# Side-chain changes in a minibinder against elongation factor Ts

The starting design is a 79-residue minibinder that lays two helices across elongation factor Ts from Methylacidiphilum infernorum.

Target sequence: MANSLSVHLVKELREKTGAAIMDCKKALEVSKGDIDEAEKWLRQQGIAKAKKKSERLTPEGVIASYIHAGDKIGVLVEVNCETDFVARTPTFKELAKEVAIQIAAASPRFLSKEDIPKEVLDEERQKIIESLKGQNKEDLDKVVQEKLEKFIVDSCLLEQPFVKDQSITVRDLICQRIAQIGENIVVRRFVRFQLGEEIEN

Starting sequence: GRRRRRRRRRRREENNRKILALMEEQAEYLERAEAELERRFGDRDKFGGKQRRELSAFRERDYETKQAYEDRILELMAQ

Here is the predicted structure of the unmutated complex.
């Protein structure tokens, strides 16, 4: 009975999550057969694995490109990994393509929160404050901070909701792939062109 | 009737035993592979070209082994 139940639960968790069979088995063992707790554990495992690997050098990778239908938006992105074997795998190439599509769709300005220049944050904060001028809102500092956080989430690739699954961020997607592949993965840089956009230096 | 139900139950029990055995084999492999990875490649900051090629070859063999276990287990689950 316990062995039959275990196999059934592993199959069910695998069908729900797509995670490797042995990861599903371990998640269910830790969660004592609770599917919902096992799913939470799988997400936390991915975060822990990604953190453990986050300092490893990533000398390999691919350049991925994406031209959106209509030929008005184009993206190039550099995604790095540890070995040339992983760089050649369909799983890694698909991740790089998904990131390129994300950039095309959501138009991030920066890679991560830490990449936003202080002057850009200060300018955005002042815009928010001015937009609230003349409004009788209690706790204005909280409202300003909330709107600033929304700007950060919208503007930073890693903090954006993933367009194909908005329950996770792009950072979560990358962590998931680090856990799956077993190598550190870094989005190093990207460019997005939109036909007719103003050119900044 | 009863004979057919008994044969189906026995087949399910046999497949489950095979699946559990493969999971145990894979668990042992995963432990050995992780230990070997840490032992041989734990300090990647000191890698030269030779060590990077060895890591890449290890990754490829490890990937193939993991995939073989996964495919076999999934095949049994589908029967």

Binder residues Ile19, Leu20, Met23, Ile73 and Met77 cover a hydrophobic patch formed by target Val7, Val10, Ile21 and Met22. The binder's connecting loop and early second helix meet a more polar region around target Arg56, Glu82 and Glu183. All structures and shifts in binding described here come from computation, not measurement.

## Mutant 1

The predicted effect of Ile19→Arg + Arg44→Tyr, judged against the starting design, is a reduction in binding. Tyr44 replaces a salt bridge to target Glu82 with a hydrogen bond and packing, while Arg19 brings charge beside the target's nonpolar Val7. Either could be costly.

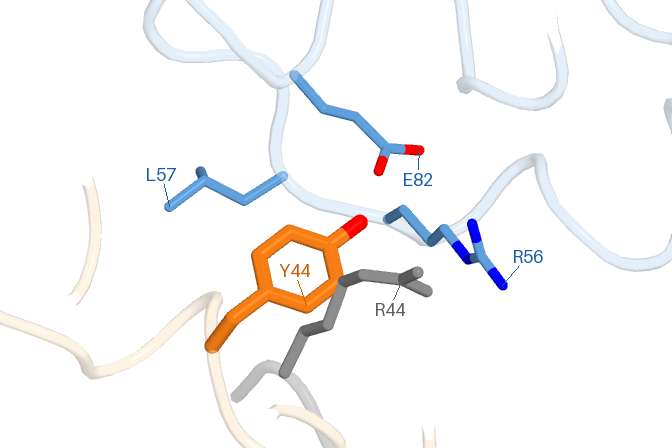
Arg44→Tyr, with the old side chain gray, the new one orange, and target Arg56, Leu57 and Glu82 blue. Throughout, dashed lines are the polar contacts of just the one model drawn; the discussion ignores those that don't recur across predictions.

## Mutant 2

Incorporating Arg52→Ile + Glu60→Tyr is expected to leave affinity about the same. The new side chains keep their respective target partners, Pro59 and Phe85. Ile52 also reaches the target's own Glu60, but binder Ser56 loses its hydrogen bond to target Asp84.

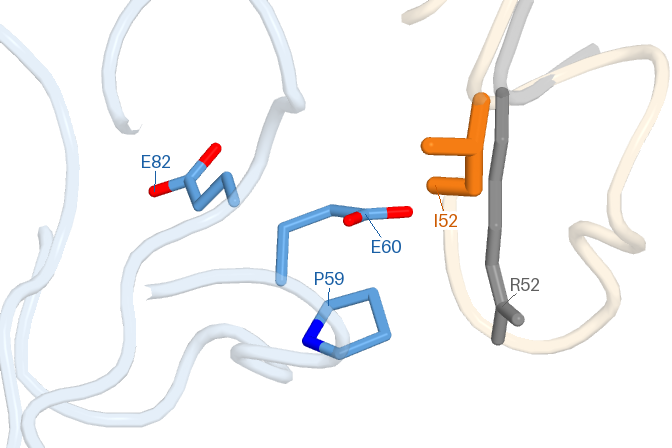
Arg52→Ile near target Pro59, Glu60 and Glu82.

## Mutant 3

Leu20→Asp + Met77→Tyr roughly matches the current lead in modelled binding. Asp20 trades contact with target Asn3 and Val7 for a salt bridge to target Lys25, and position 77 shifts from target Lys11 and Ile21 to Val7. Gains and losses may cancel.

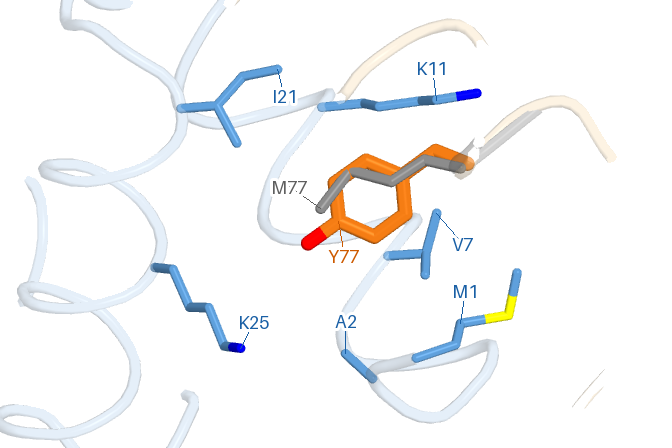
Met77→Tyr near target Val7, Lys11 and Ile21, with the old binder superimposed on the new pose.

## Mutant 4

If Met23→Lys + Gln26→Leu + Glu70→Tyr + Leu74→Asp is introduced, the target is predicted to find the binder a far looser partner. The complex cannot be modelled reliably. Plausible causes include placing charge where Met23 meets target Val10 and Met22, and removing Glu70's salt bridge to target Arg14.

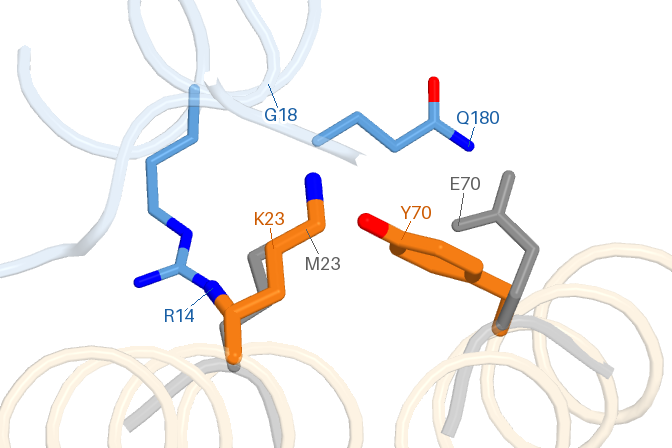
Met23→Lys and Glu70→Tyr with target Arg14, Gly18 and Gln180, the old binder overlaid on the new pose.

## Mutant 5

The computed effect of Asn16→Val + Met23→Phe + Leu74→Glu + Met77→Tyr on binding is neutral. Phe23 keeps methionine's contacts and adds target Ile21, Glu74 pairs with target Arg14, and Tyr77 hydrogen-bonds to the target backbone at Val7. Losing the hydrogen bonds to target Ser4 and Lys11 may offset these additions.

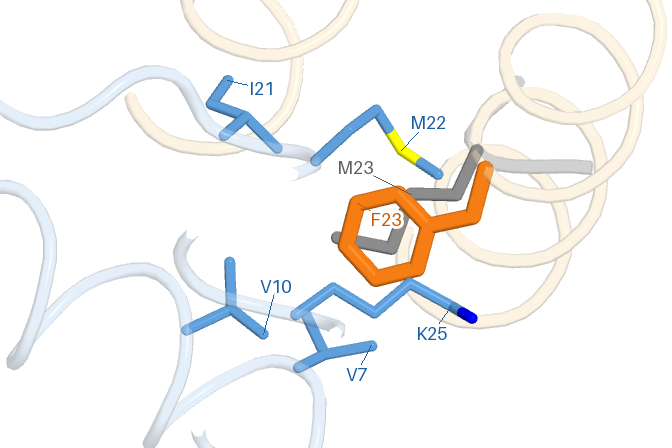
Met23→Phe among target Val10, Ile21, Met22 and Lys25.

## Mutant 6

Incorporating Met23→Trp + Gln26→Ser is predicted to reduce affinity. Both original residues rest against target Met22, and the mutant has no dependable placement. Tryptophan may be too bulky here, or serine too short to cover the target's methionine.

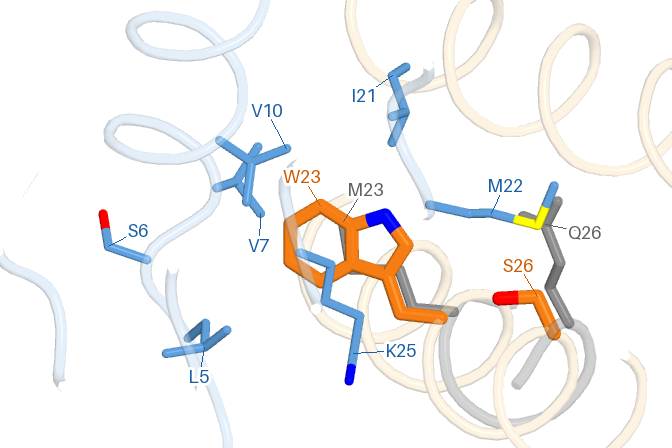
Met23→Trp and Gln26→Ser with target Val10, Ile21, Met22 and Lys25.

## Mutant 7

Asn16→Phe + Leu55→Gln underperforms the current lead in predicted binding. Phe16 spreads over the target's N-terminus but forfeits the hydrogen bond to its Ser4, while Gln55 gains one to target Glu82. Binder Ile19 and Met77 lose packing against target Val7, Lys11 and Ile21, which may outweigh the new contacts.

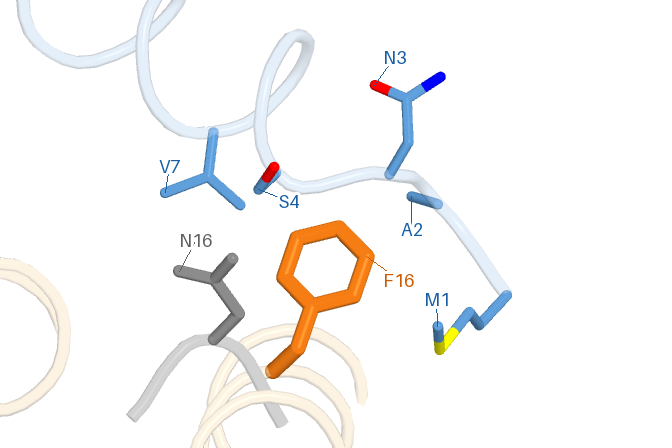
Asn16→Phe beside target Met1, Ala2, Asn3, Ser4 and Val7.

## Mutant 8

With Ala27→Trp + Tyr63→Val built in, the binder is expected to hold the target about as tightly as before. Trp27 turns a glancing contact with target Met22 into a fuller one, and the smaller Val63 still reaches target Phe85. Binder Ser56, however, loses target Thr83 and Asp84.

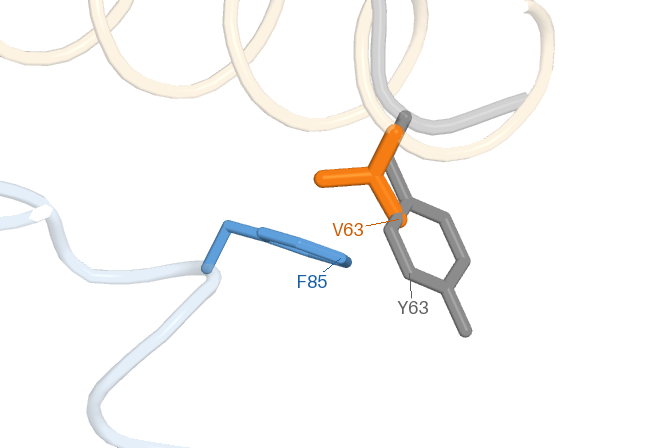
Tyr63→Val beside target Phe85.

## Mutant 9

The modelled effect of Asn16→Arg + Ala27→Phe on binding is neutral, so the starting design remains the current lead. Arg16 preserves the hydrogen bond to target Ser4 but leaves Val7, and Phe27 meets target Met22. Again, a ring at position 27 brings no evident benefit.

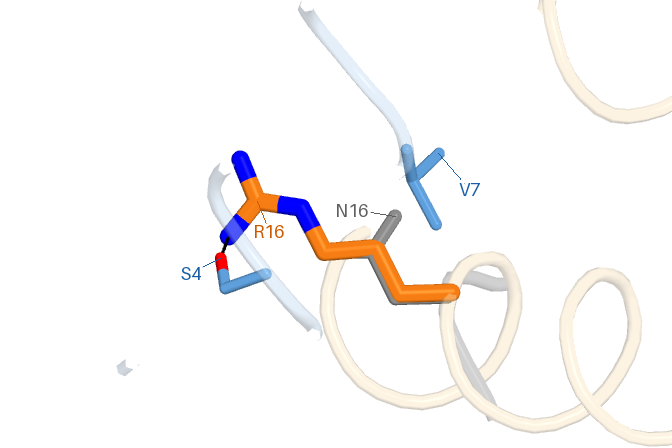
Asn16→Arg near target Ser4 and Val7.

## Mutant 10

Incorporating Asn16→Asp + Met77→Trp is predicted to boost affinity, and this mutant becomes the current lead. Where methionine touches target Lys11 and Ile21, Trp77 also spans Val7 and Val10. Asp16 stays against target Val7 without the hydrogen bond to Ser4. Broader hydrophobic coverage by the indole is the likely explanation, although neither change is tested alone.

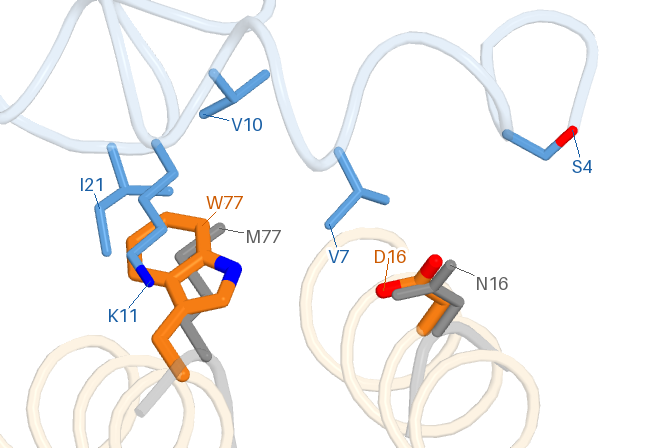
Met77→Trp and Asn16→Asp with target Ser4, Val7, Val10, Lys11 and Ile21.

## Mutant 11

Met23→Phe + Gln26→Phe + Ala27→Gly + Leu55→Phe slightly outperforms the current lead in computed binding, and all four changes are carried forward. Phe23 retains target Val10 and Lys25, Phe26 retains target Met22, and Phe55 retains target Thr83, while Gly27 only grazes the interface. The rings may bury much the same surfaces a little more fully.

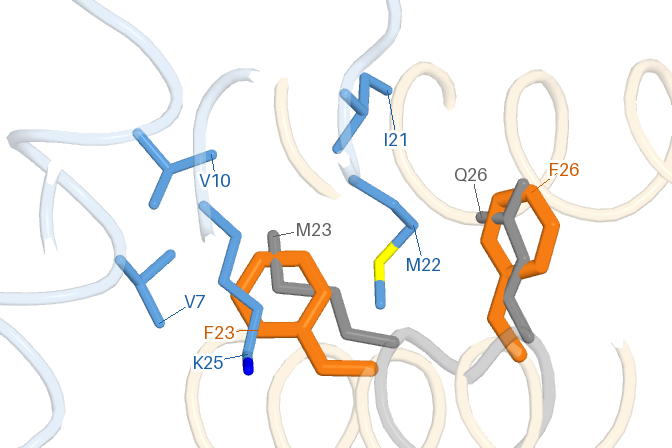
Met23→Phe and Gln26→Phe near target Val10, Met22 and Lys25.

## Mutant 12

If Asp45→Asn + Trp77→Tyr is introduced, the target is expected to find the binder an essentially unchanged partner. Asn45 draws back from target Leu57. Tyr77 gives up target Val10 and Ile21 but touches Val7 and hydrogen-bonds to the nearby target backbone, which may compensate.

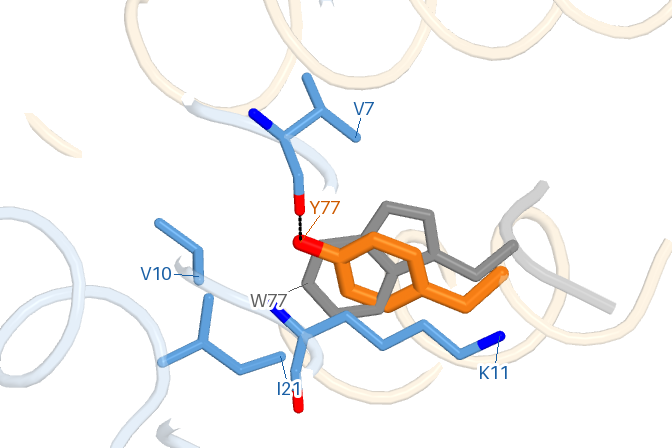
Trp77→Tyr among target Val7, Val10, Lys11 and Ile21.

## Mutant 13

The predicted effect of Phe23→Val + Ile73→Leu is a large reduction in binding. Val23 no longer reaches target Val10. Leu73 still touches target Ile21, but that residue loses its backbone hydrogen bond with binder Glu70 and its packing with binder Leu74. Shape, and not merely hydrophobicity, appears to matter here.

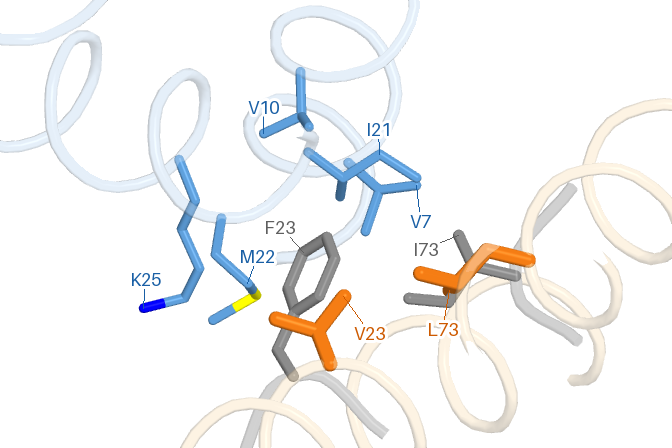
Phe23→Val and Ile73→Leu with target Val10, Ile21, Met22 and Lys25.

## Mutant 14

Incorporating Ala33→Met + Asp45→Asn + Phe55→Leu + Trp77→Met lowers the modelled affinity. Met33 makes no lasting contact, Asn45 adds a hydrogen bond to the backbone of target Leu57, and Leu55 and Met77 keep their predecessors' partners. These contacts do not explain the decline, though the first helix loses some packing against target Val7 and Val10.

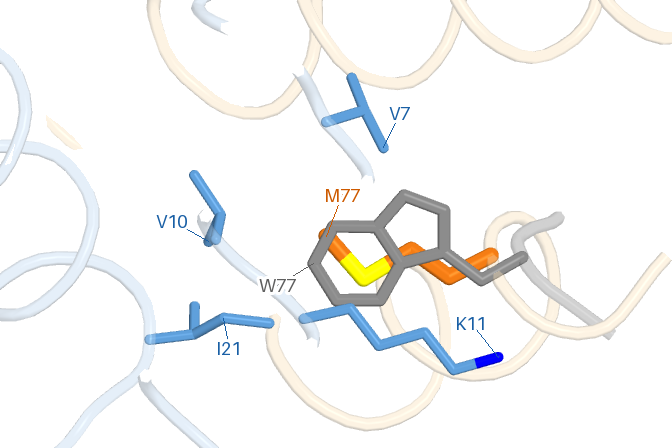
Trp77→Met among target Val7, Val10, Lys11 and Ile21.

## Mutant 15

Ser56→Met + Trp77→Lys falls far below the current lead in predicted binding. No trustworthy arrangement of the complex emerges. Methionine cannot reproduce serine's hydrogen bonds to target Asp84 and Phe85, and lysine would bring positive charge to the hydrophobic patch beside target Lys11, so both changes are suspect.

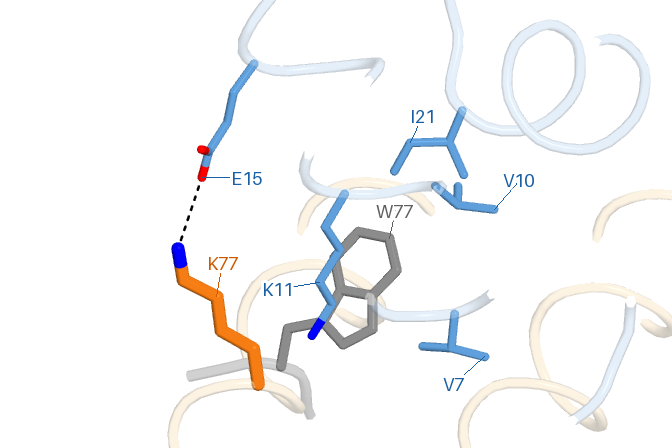
Trp77→Lys with target Val7, Lys11, Glu15 and Ile21.

## Mutant 16

If Asp16→Glu + Trp77→Glu is engineered in, the binder is expected to become a looser partner. Glu16 loses steady contact with target Ser4 and Val7. Glu77 gains a salt bridge to target Lys11 and a hydrogen bond to His8, but abandons the target's Val10 and Ile21. Charge pairing seems a poor substitute for covering them.

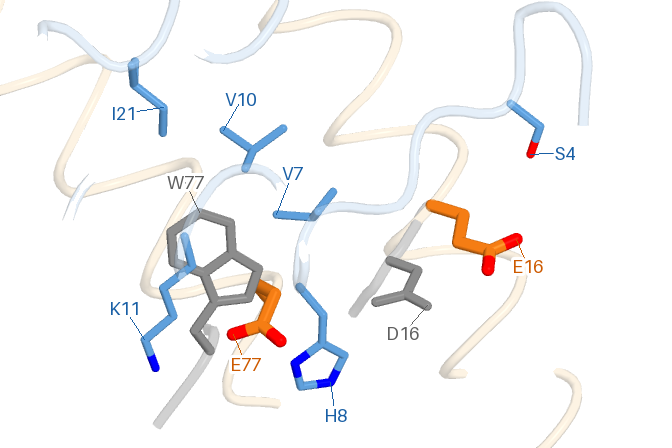
Trp77→Glu and Asp16→Glu near target Ser4, Val7, His8 and Lys11.

## Mutant 17

The computed effect of Phe26→Ile + Asp45→Val on binding is probably a reduction. Ile26 keeps target Met22, while position 45 moves from target Leu57 to Pro59. Binder Arg59 loses packing against target Glu183, but the contacts offer no clear cause.

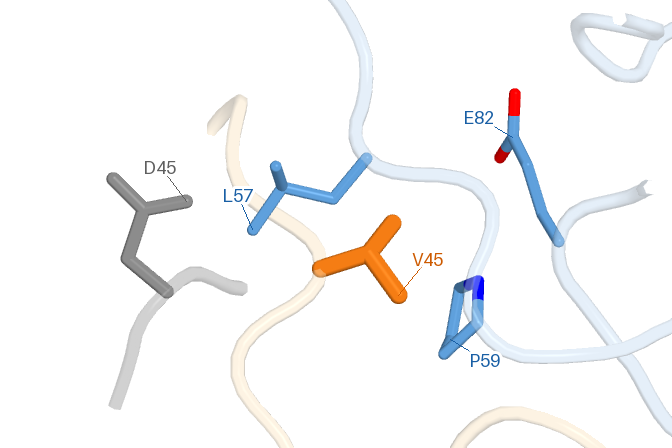
Asp45→Val near target Leu57, Pro59 and Glu82, with the old binder superimposed on the new pose.

## Mutant 18

Incorporating Arg44→Pro + Glu54→Lys is predicted to raise affinity, and both changes are kept. Pro44 surrenders the salt bridge to target Glu82 and settles against target Arg56 and Leu57. That arginine gains a backbone hydrogen bond with binder Phe41 and no longer faces positive charge at binder positions 44 and 59. Less repulsion and a stiffer loop may be responsible. Lys54 has no stable contact, but could contribute indirectly.

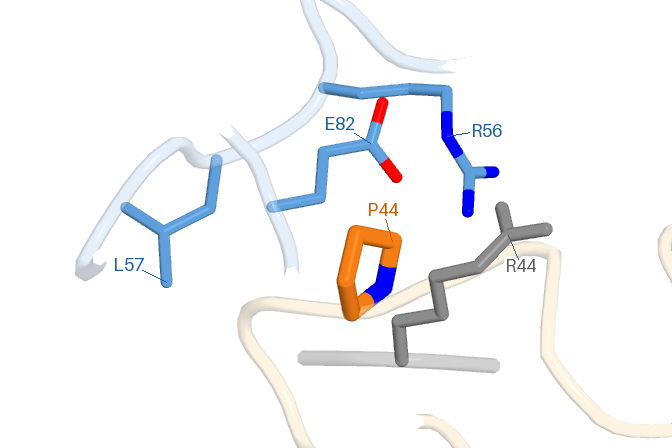
Arg44→Pro beside target Arg56, Leu57 and Glu82.

## The final design and the target's preferences

Mutant 18 is the best design overall, with far better predicted binding than the start. It carries Asn16→Asp + Met23→Phe + Gln26→Phe + Ala27→Gly + Arg44→Pro + Glu54→Lys + Leu55→Phe + Met77→Trp.

Final sequence: GRRRRRRRRRRREENDRKILALFEEFGEYLERAEAELERRFGDPDKFGGKQRRKFSAFRERDYETKQAYEDRILELWAQ

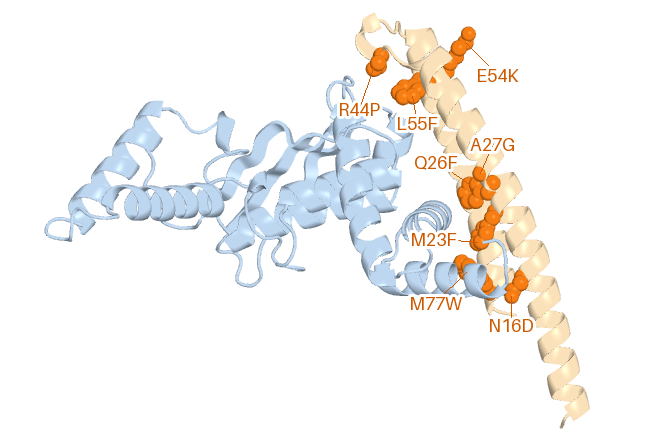
The final complex, with the target pale blue, the binder pale orange and side chains that differ from the start as orange spheres.

Because the changes come in groups, individual preferences are inferences. Over the target's hydrophobic patch, the predictions favor a large aromatic at binder position 77, chiefly tryptophan, with phenylalanine or methionine at 23, phenylalanine at 26 and isoleucine at 73. Near target Arg56, they favor a compact, uncharged proline at 44. They also favor retaining the polar links from binder Ser56, Arg59 and Glu70 to target Asp84, Glu183 and Arg14, respectively.

The predictions disfavor designs with charge at positions 23 or 77, or with valine or tryptophan at 23. Extra salt bridges and contacts with the target's N-terminus appear to count for less than a close fit over its Val7, Val10, Ile21 and Met22.